# Nanobody substitutions against a Pseudoalteromonas HEPN domain protein

The starting design was a 126-residue nanobody that sat across helices and an adjoining loop of its target, a HEPN domain-containing protein from Pseudoalteromonas. All structures and binding effects described here were predicted, not measured.

Target sequence: MSNTEINSHRMQTEEARRSSTSYWFGVAGKVIEDKLHQELSKNNTSYGWLFTPLVVLISFSCEAGLKSLLLKSNKQPKKTHDLFKLFTELDADTQDRIKKNIKSTEFEATLIKSSKTFEEWRYLESKAEGQKLNANLLFLKELNTGIHECLGVPSPFNHS

Starting nanobody: QVQLQESGGGLVAAGGSLRLSCAASGNISDFILVGWYRQAPGKERELVASILSDGITVYADSVKGRFTISRDNAKNTVYLAMASLKPEDTAVYYCAALVELAIGGNFFRPENLDYWGQGTQVTVSS

The predicted pose of the binder on its target:
């Protein structure tokens, strides 16, 4: 293989791994969401703790999916967890496809607020005592669905 | 700083209905949850109903089937429809919101909520 062929194969392999990661972390998020909803419907409110791993799984699924889309368009993703930075590197057509079913009229502002969710939520134990965090679960699920549509994988967070 | 304002309380006969409203000054689509809590004289505040950002609802067992929580994001308002009211439902009803989650808390417990309204009295006569 030439050096160009070796690099193309590496990017295709990385694209496939990140697409698979995005899908299966989304599926894991759906499993957690289903358990959370099942237990809350029984008034078992202590299961509210599942909100944290759900946010982590969905936000990481979004990150891996965005990186896979970049590789699919022959762009090497930056090493970042920032969803806004990754999204803005996508070509305009892919951005529009992701936005198609997102209901927010303030997509950019909501994405910026959500952009560091994985980074902030996976290390809760390292946060200062009393520190608080926000997450917009509905937006993250809609973003994940749009990313998975563009990847051509099933969406674990169907419209209900 | 989020402000919550309840309305819709009052005196109602047993078996009657009321609809409470909670108007928020902030964008409620950014909240983790909004909930209704109540406090009867001499009792602690207790969860009545809550709605999470993805639309899942939680109800106290004592109100299941009689009360319905809903939200209208365009109006920044959360509602509590109360039907088949009983004298035991007599309390001050508070709207509360969780915007940011603190480590270690059950986020339905009153002490973990970020913002509270001033409360609205509901009195159910026998």
């Amino acid at each position: 293989m030439s050096n160009t062929e070796i690099n193309s194969h590496r990017m295709q392999t990385e694209e496939a791994r990140r697409s698979s990661t995005s899908y299966w972390f989304g599926v894991a998020g759906k499993v957690i969401e289903d358990k959370l909803h099942q237990e809350l419907s029984k008034n078992n409110t202590s299961y509210g703790w599942l909100f944290t791993p759900l946010v982590v799984l969905i936000s990481f699924s979004c990150e891996a999916g965005l990186k896979s889309l970049l590789l699919k368009s022959n762009k090497q993703p930056k090493k970042t967890h920032d969803l806004f930075k990754l999204f803005t590197e996508l070509d305009a057509d892919t951005q529009d496809r992701i936005k198609k079913n997102i209901k927010s009229t303030e997509f950019e502002a909501t994405l910026i607020k959500s952009s560091k969710t994985f980074e902030e939520w996976r290390y809760l134990e390292s946060k200062a005592e009393g520190q608080k965090l926000n997450a917009n679960l509905l937006f993250l699920k809609e973003l994940n669905t749009g990313i998975h549509e563009c990847l051509g994988v099933p969406s674990p967070f169907n419209h209900s | 700083q989020v402000q919550l304002q309840e309305s819709g309380g009052g005196l109602v006969a047993a078996g009657g209905s009321l609809r409470l409203s909670c108007a928020a000054s902030g964008n409620i689509s950014d909240f983790i949850l909004v909930g209704w809590y109540r406090q009867a004289p001499g009792k602690e505040r207790e969860l009545v109903a809550s709605i999470l950002s993805d639309g899942i609802t939680v109800y106290a067992d004592s109100v299941k089937g009689r009360f319905t929580i809903s939200r209208d994001n365009a109006k920044n308002t959360v509602y509590l429809a109360m039907a088949s009211l009983k004298p035991e439902d007599t309390a001050v009803y508070y709207c509360a919101a969780l915007v940011e989650l603190a480590i270690g808390g059950n986020f339905f417990r009153p002490e973990n909520l970020d913002y509270w309204g001033q409360g609205t009295q509901v009195t159910v006569s026998s």

Numbering is sequential along each chain, with no antibody scheme applied. CDR3 lay against target F51, W121, L124 and the loop around L133, while CDR2 met target H37, L40 and L137. Binder D30, D54 and D114 formed salt bridges with target K113, K141 and K132, respectively. Each variant was built on and compared with the template, meaning the best design up to that point. All substitutions were in the binder.

1. E100G/I103L changed two CDR3 residues: E100 had rested against target K132 and L133, and I103 against L124 and K127. The pair had no appreciable effect on predicted binding, and the template was kept. G100 only grazed the loop, while L103 met target L124 and E125. A new hydrogen bond from binder N106 to target T45 may have offset those lost to target N134.

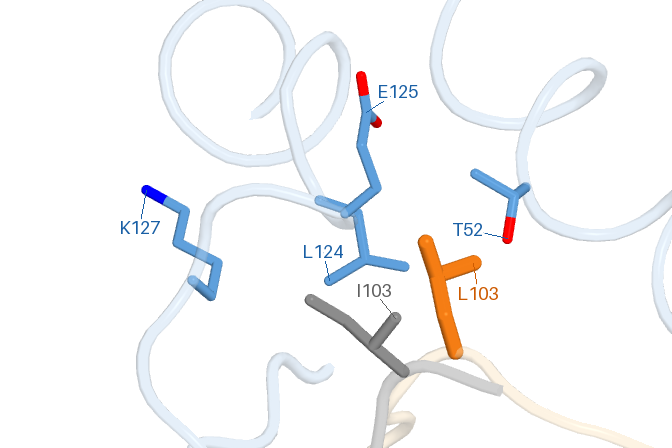
I103L near target L124, E125 and K127, with the old side chain gray, the new one orange and target residues blue. Throughout, dashed lines are the polar contacts of just the one model drawn; the description keeps to bonds found in a majority of the models.

2. F107Y added a hydroxyl to a CDR3 ring that lay on target G48 and F51. Predicted affinity was essentially unaltered, so the substitution was dropped. The binder repositioned, Y107 met target W49, and the salt bridge to target K113 disappeared. One aromatic contact seems to have replaced another.

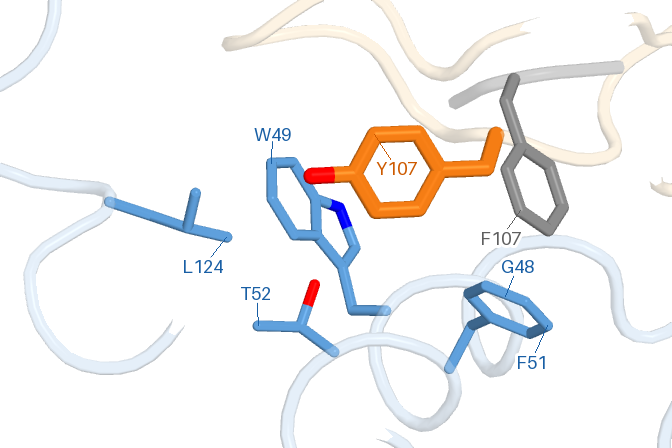
F107Y with target G48, W49 and F51.

3. G104F/N106T replaced CDR3 residues that skimmed target W49 and, for N106, T45 and S46. The variant was predicted to grip about as firmly as the template, which stayed in place. T106 settled against target W49, but F104 scarcely reached the target, so its ring probably buried little surface.

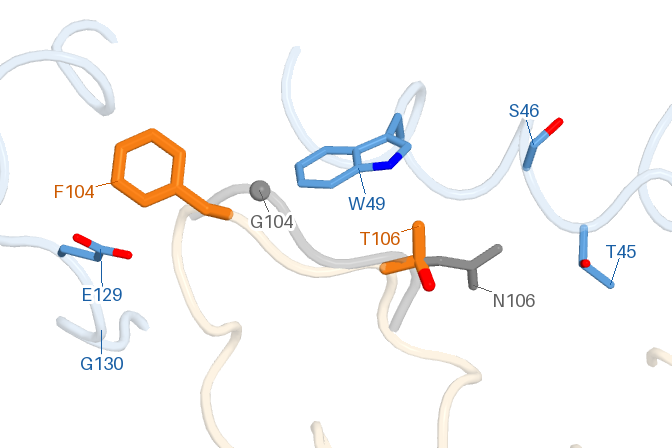
G104F/N106T with target T45, S46, W49 and E129.

4. E100W/L101F put aromatics where E100 met target K132 and L133, and where L101 touched target W121 and hydrogen-bonded to L133, backbone to backbone. Computed affinity stayed about level, and neither was kept. W100 additionally reached target N134 and F101 reached L124, while binder A102 lost target K132. The backbone bond survived, suggesting that the extra bulk fitted without adding much.

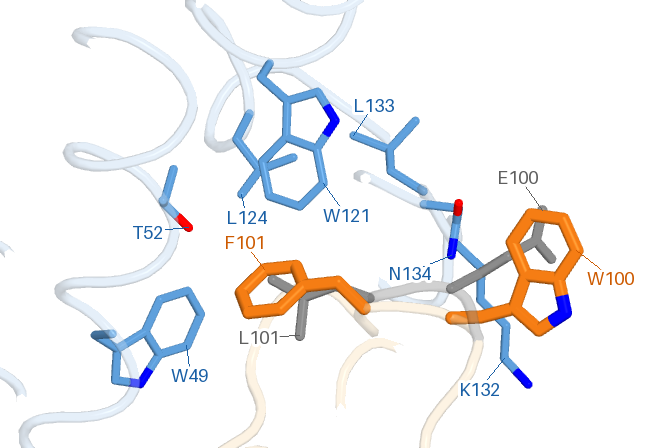
E100W/L101F with target W121, L124, K132, L133 and N134.

5. G105R/N106D introduced opposite charges at CDR3 positions that only brushed the target around W49. Predicted binding stayed put, as did the template. Both new residues remained peripheral, apparently without a charged partner on the target.

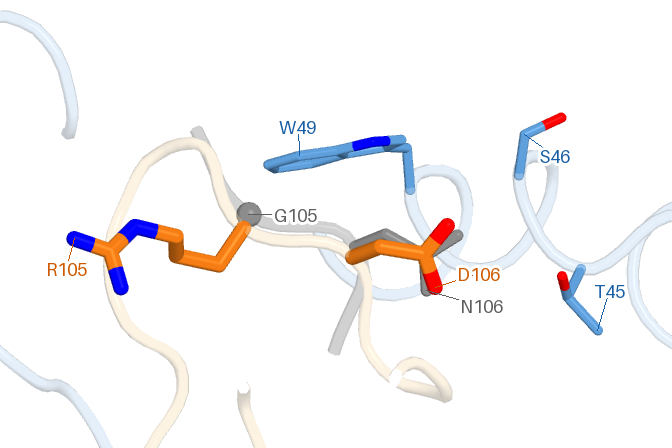
G105R/N106D with target T45, S46 and W49.

6. I103T placed a smaller, polar residue where isoleucine had met target L124 and K127. The variant was modelled to bind about the same and was not adopted. T103 touched target W121, L124 and L133 and formed a backbone bond with L133. Losses elsewhere, including binder I56 against target L40, may have cancelled these gains.

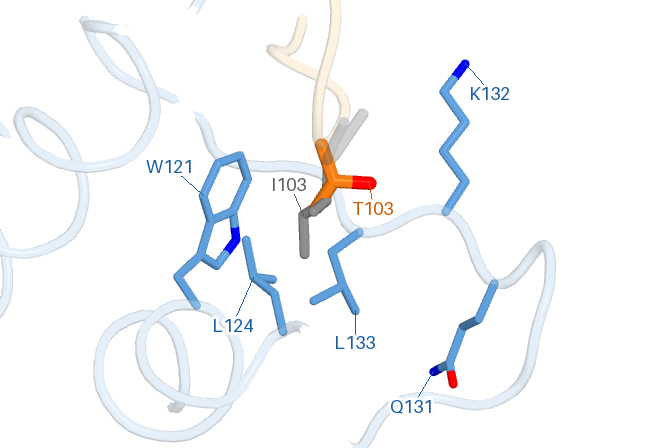
I103T with target W121, L124 and L133, the old binder superimposed on the new pose.

7. T57Y/G105R changed a CDR2 residue with no consistent target contact and the glycine that skimmed target W49. The pair greatly improved predicted binding and became the template. Y57 still lacked a consistent contact, and R105 only grazed W49. Elsewhere, backbone bonds appeared from binder L47 to target N43 and from binder S53 to target L138, while the K113 salt bridge was lost. The new side chains' contacts did not explain the gain. An indirect effect on seating is plausible, but neither substitution was tested alone.

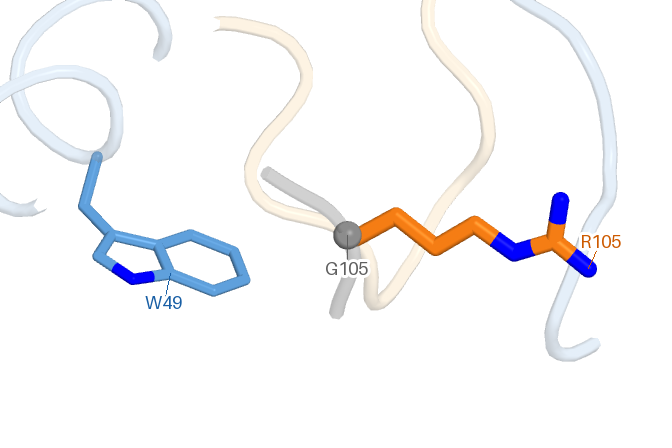
G105R beside target W49.

8. I32Q/S53D altered CDR1 I32, which touched target F51 and N134, and CDR2 S53, whose backbone bonded to target L138. Predicted affinity improved, and both were carried forward. Q32 hydrogen-bonded to the backbone of target A135, while D53 lay against N136 and bonded to the backbone of L137 and L138. Binder I56 now rested on those two leucines. Carboxylates suit the exposed backbone NH groups often found where a helix begins, which may have helped here, though the credit belongs to the pair.

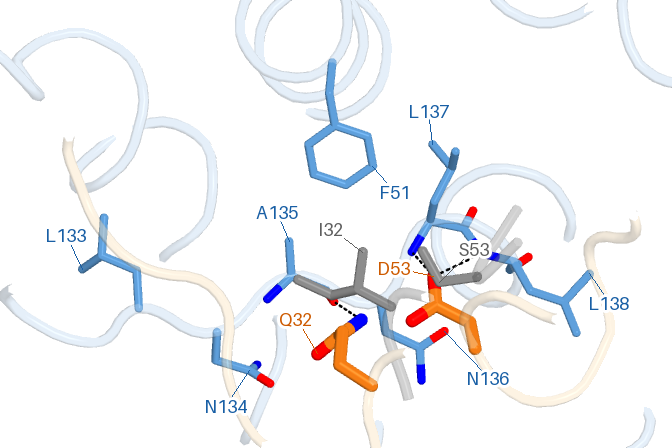
I32Q/S53D with target F51, A135, N136, L137 and L138.

9. L52T/R105K replaced a CDR2 leucine lying on target F51 and the arginine at the edge of target W49. The variant was predicted to hold far less firmly than the template and was discarded. T52 had no consistent contact, K105 stayed peripheral, and binder D53 lost target N136 and L138. Shrinking the leucine may have unsettled its neighbor, although R105K could also have contributed.

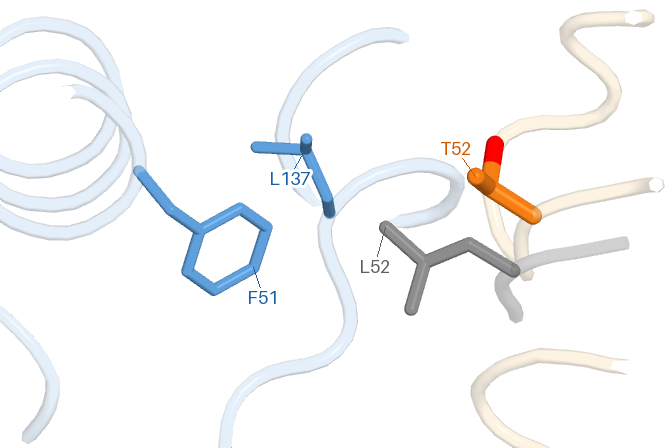
L52T with target F51 and L137.

10. G55S added a side chain to a CDR2 glycine that just reached target L138. Computed affinity decreased, and the glycine was retained. S55 touched L138 and hydrogen-bonded to target K141, but binder I56 lost L138 and binder Y59 lost its backbone bond to target S41. Glycine allows backbone angles that serine disfavors, so the new bond may have come at the cost of loop shape.

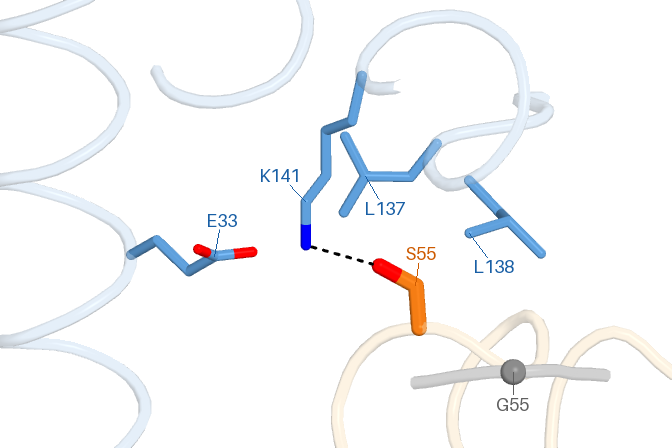
G55S with target L137, L138 and K141.

11. G55S/I56Y combined that serine with a replacement for the isoleucine resting on target L137 and L138. Predicted binding went down, leaving the template unchanged. The binder moved: S55 bonded to target N136 and the L137 backbone, both of which binder D53 lost, and Y56 kept only L137. The serine again gained bonds while its neighbors lost contacts, consistent with a distorted CDR2.

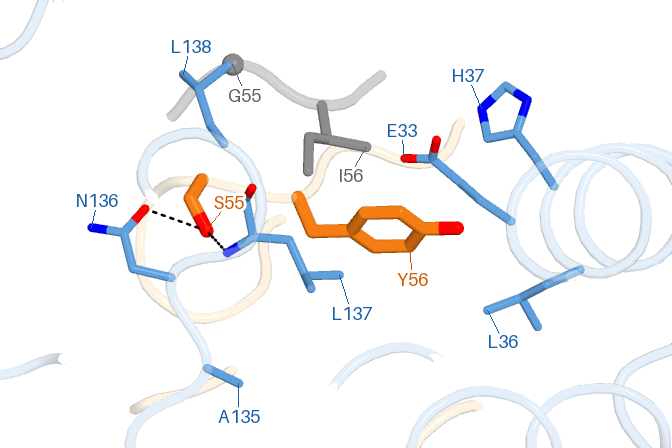
G55S/I56Y with target N136, L137 and L138.

12. I103L/N106D revisited CDR3. By now, I103 contacted target L124, K127, Q131 and L133, while N106 lay on target G48 and W49 and bonded to the T45 backbone. The variant was modelled to bind far worse and was dropped. L103 kept its backbone bonds to target G130 and Q131 but lost packing against Q131 and L133. D106 moved to target S46, and CDR2 contacts with target L138 were lost. Each substitution had been tolerated in an earlier pair, perhaps because these positions were then less engaged.

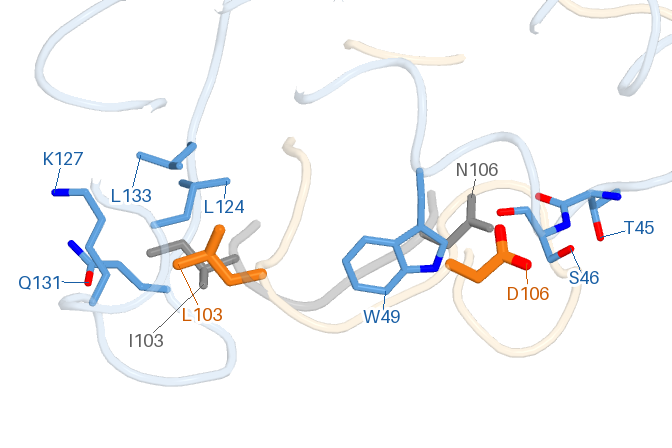
I103L/N106D with target S46, W49, L124, Q131 and L133.

13. V58Q lengthened a CDR2 residue that touched target L40. It improved predicted binding and was taken into the template. Q58 kept L40, added packing against target H37, and hydrogen-bonded to S41 and to both the side chain and backbone of H37. Glutamine probably suited this helix face because its methylenes could cover the leucine while its amide reached the polar groups. This evidently outweighed losses that included binder L52 against target F51.

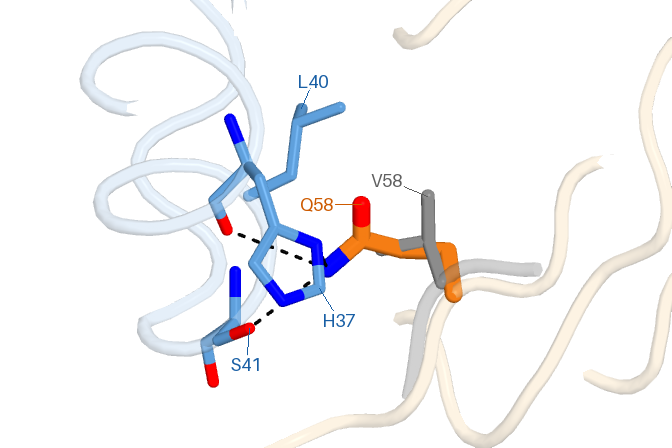
V58Q with target H37, L40 and S41.

14. D54E/F108W enlarged a CDR2 aspartate that skimmed target L138 and a CDR3 phenylalanine nestled among target L36, L40, G48 and F51. Predicted affinity was compromised, and neither was kept. The binder shifted, with E54 against L138 and W108 touching T45, L40 and G48 but no longer L36 or F51. The indole may have been too large for this hydrophobic site, although its effect was not isolated.

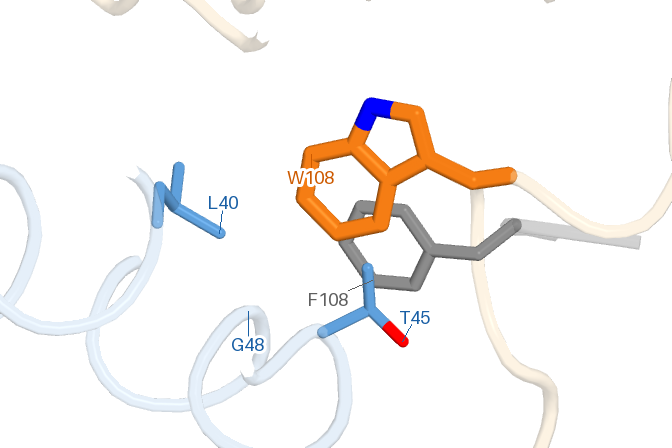
F108W with target L40, T45 and G48, the old binder superimposed on the new pose.

15. Q32L/I56Y replaced the glutamine bonded to the target A135 backbone and the isoleucine on target L137 and L138. The variant was predicted to grip far less firmly and was set aside. L32, lacking a polar side chain, only grazed A135, and Y56 turned to target H37. Binder D53 and Q58 also lost hydrogen bonds, so the likely cost was both polar anchoring and hydrophobic fit.

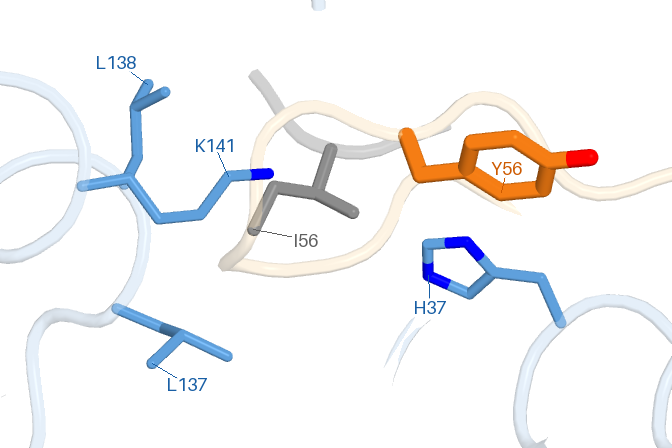
I56Y with target H37, L137 and L138.

16. L52F/L101M changed L52, by then only loosely near target F51 and L137, and L101, which lay on target F51 and W121 and bonded to the L133 backbone. Computed affinity fell sharply, and the template stood. F52 met target L137, but binder D53 lost its hold on target N136 through L138. M101 kept only F51. Crowding in CDR2, a looser CDR3 anchor, or both could have been responsible.

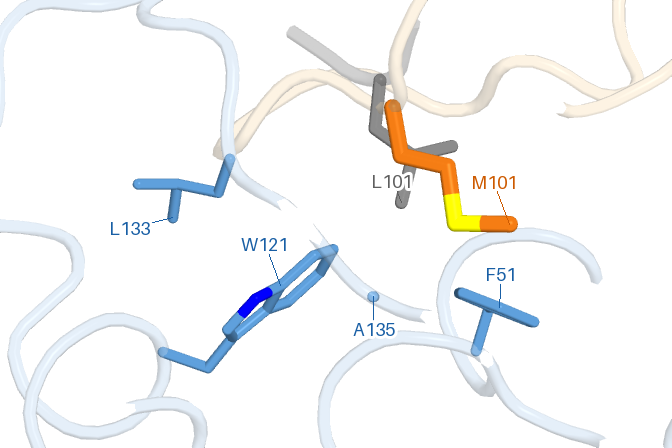
L101M with target F51, W121 and L133.

The best design overall was variant 13, carrying I32Q/S53D/T57Y/V58Q/G105R. It was predicted to bind far better than the start, through a confidently modelled interface.

Final nanobody: QVQLQESGGGLVAAGGSLRLSCAASGNISDFQLVGWYRQAPGKERELVASILDDGIYQYADSVKGRFTISRDNAKNTVYLAMASLKPEDTAVYYCAALVELAIGRNFFRPENLDYWGQGTQVTVSS

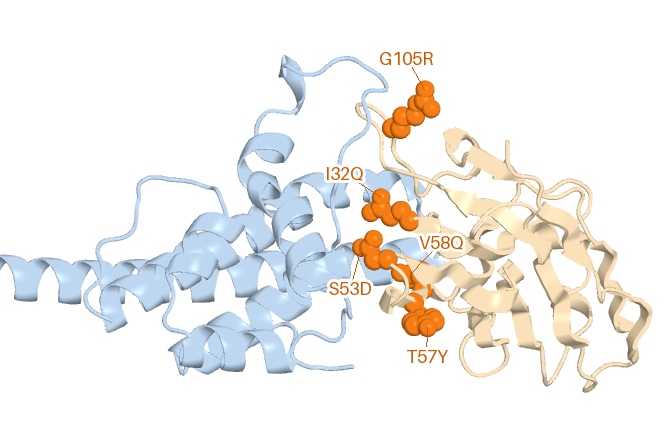
The final complex, with the target pale blue, the binder pale orange and side chains that differ from the start as orange spheres.

Against this target, the predictions favor polar anchors around a hydrophobic center. The anchors were binder Q32 and D53 on the target backbone from A135 to L138, and Q58 on target H37 and S41, the only gain traced to a single substitution. The center favored moderately sized nonpolar side chains: binder I56 on target L137 and L138, L101 on F51 and W121, I103 on L124 and L133, and F107 and F108 around F51. Binder N106 supplied a neutral amide beside target T45 and W49. Y57 and R105 are worth keeping together, although their role was unexplained.

The predictions argue against serine at binder position 55 and, less directly because the substitutions came in pairs, against resizing L52, tyrosine at 56, tryptophan at 108, or combining L103 with D106. Most variants predicted to bind more weakly disturbed the contacts of binder D53, so a new contact appears worthwhile only if the existing anchors survive.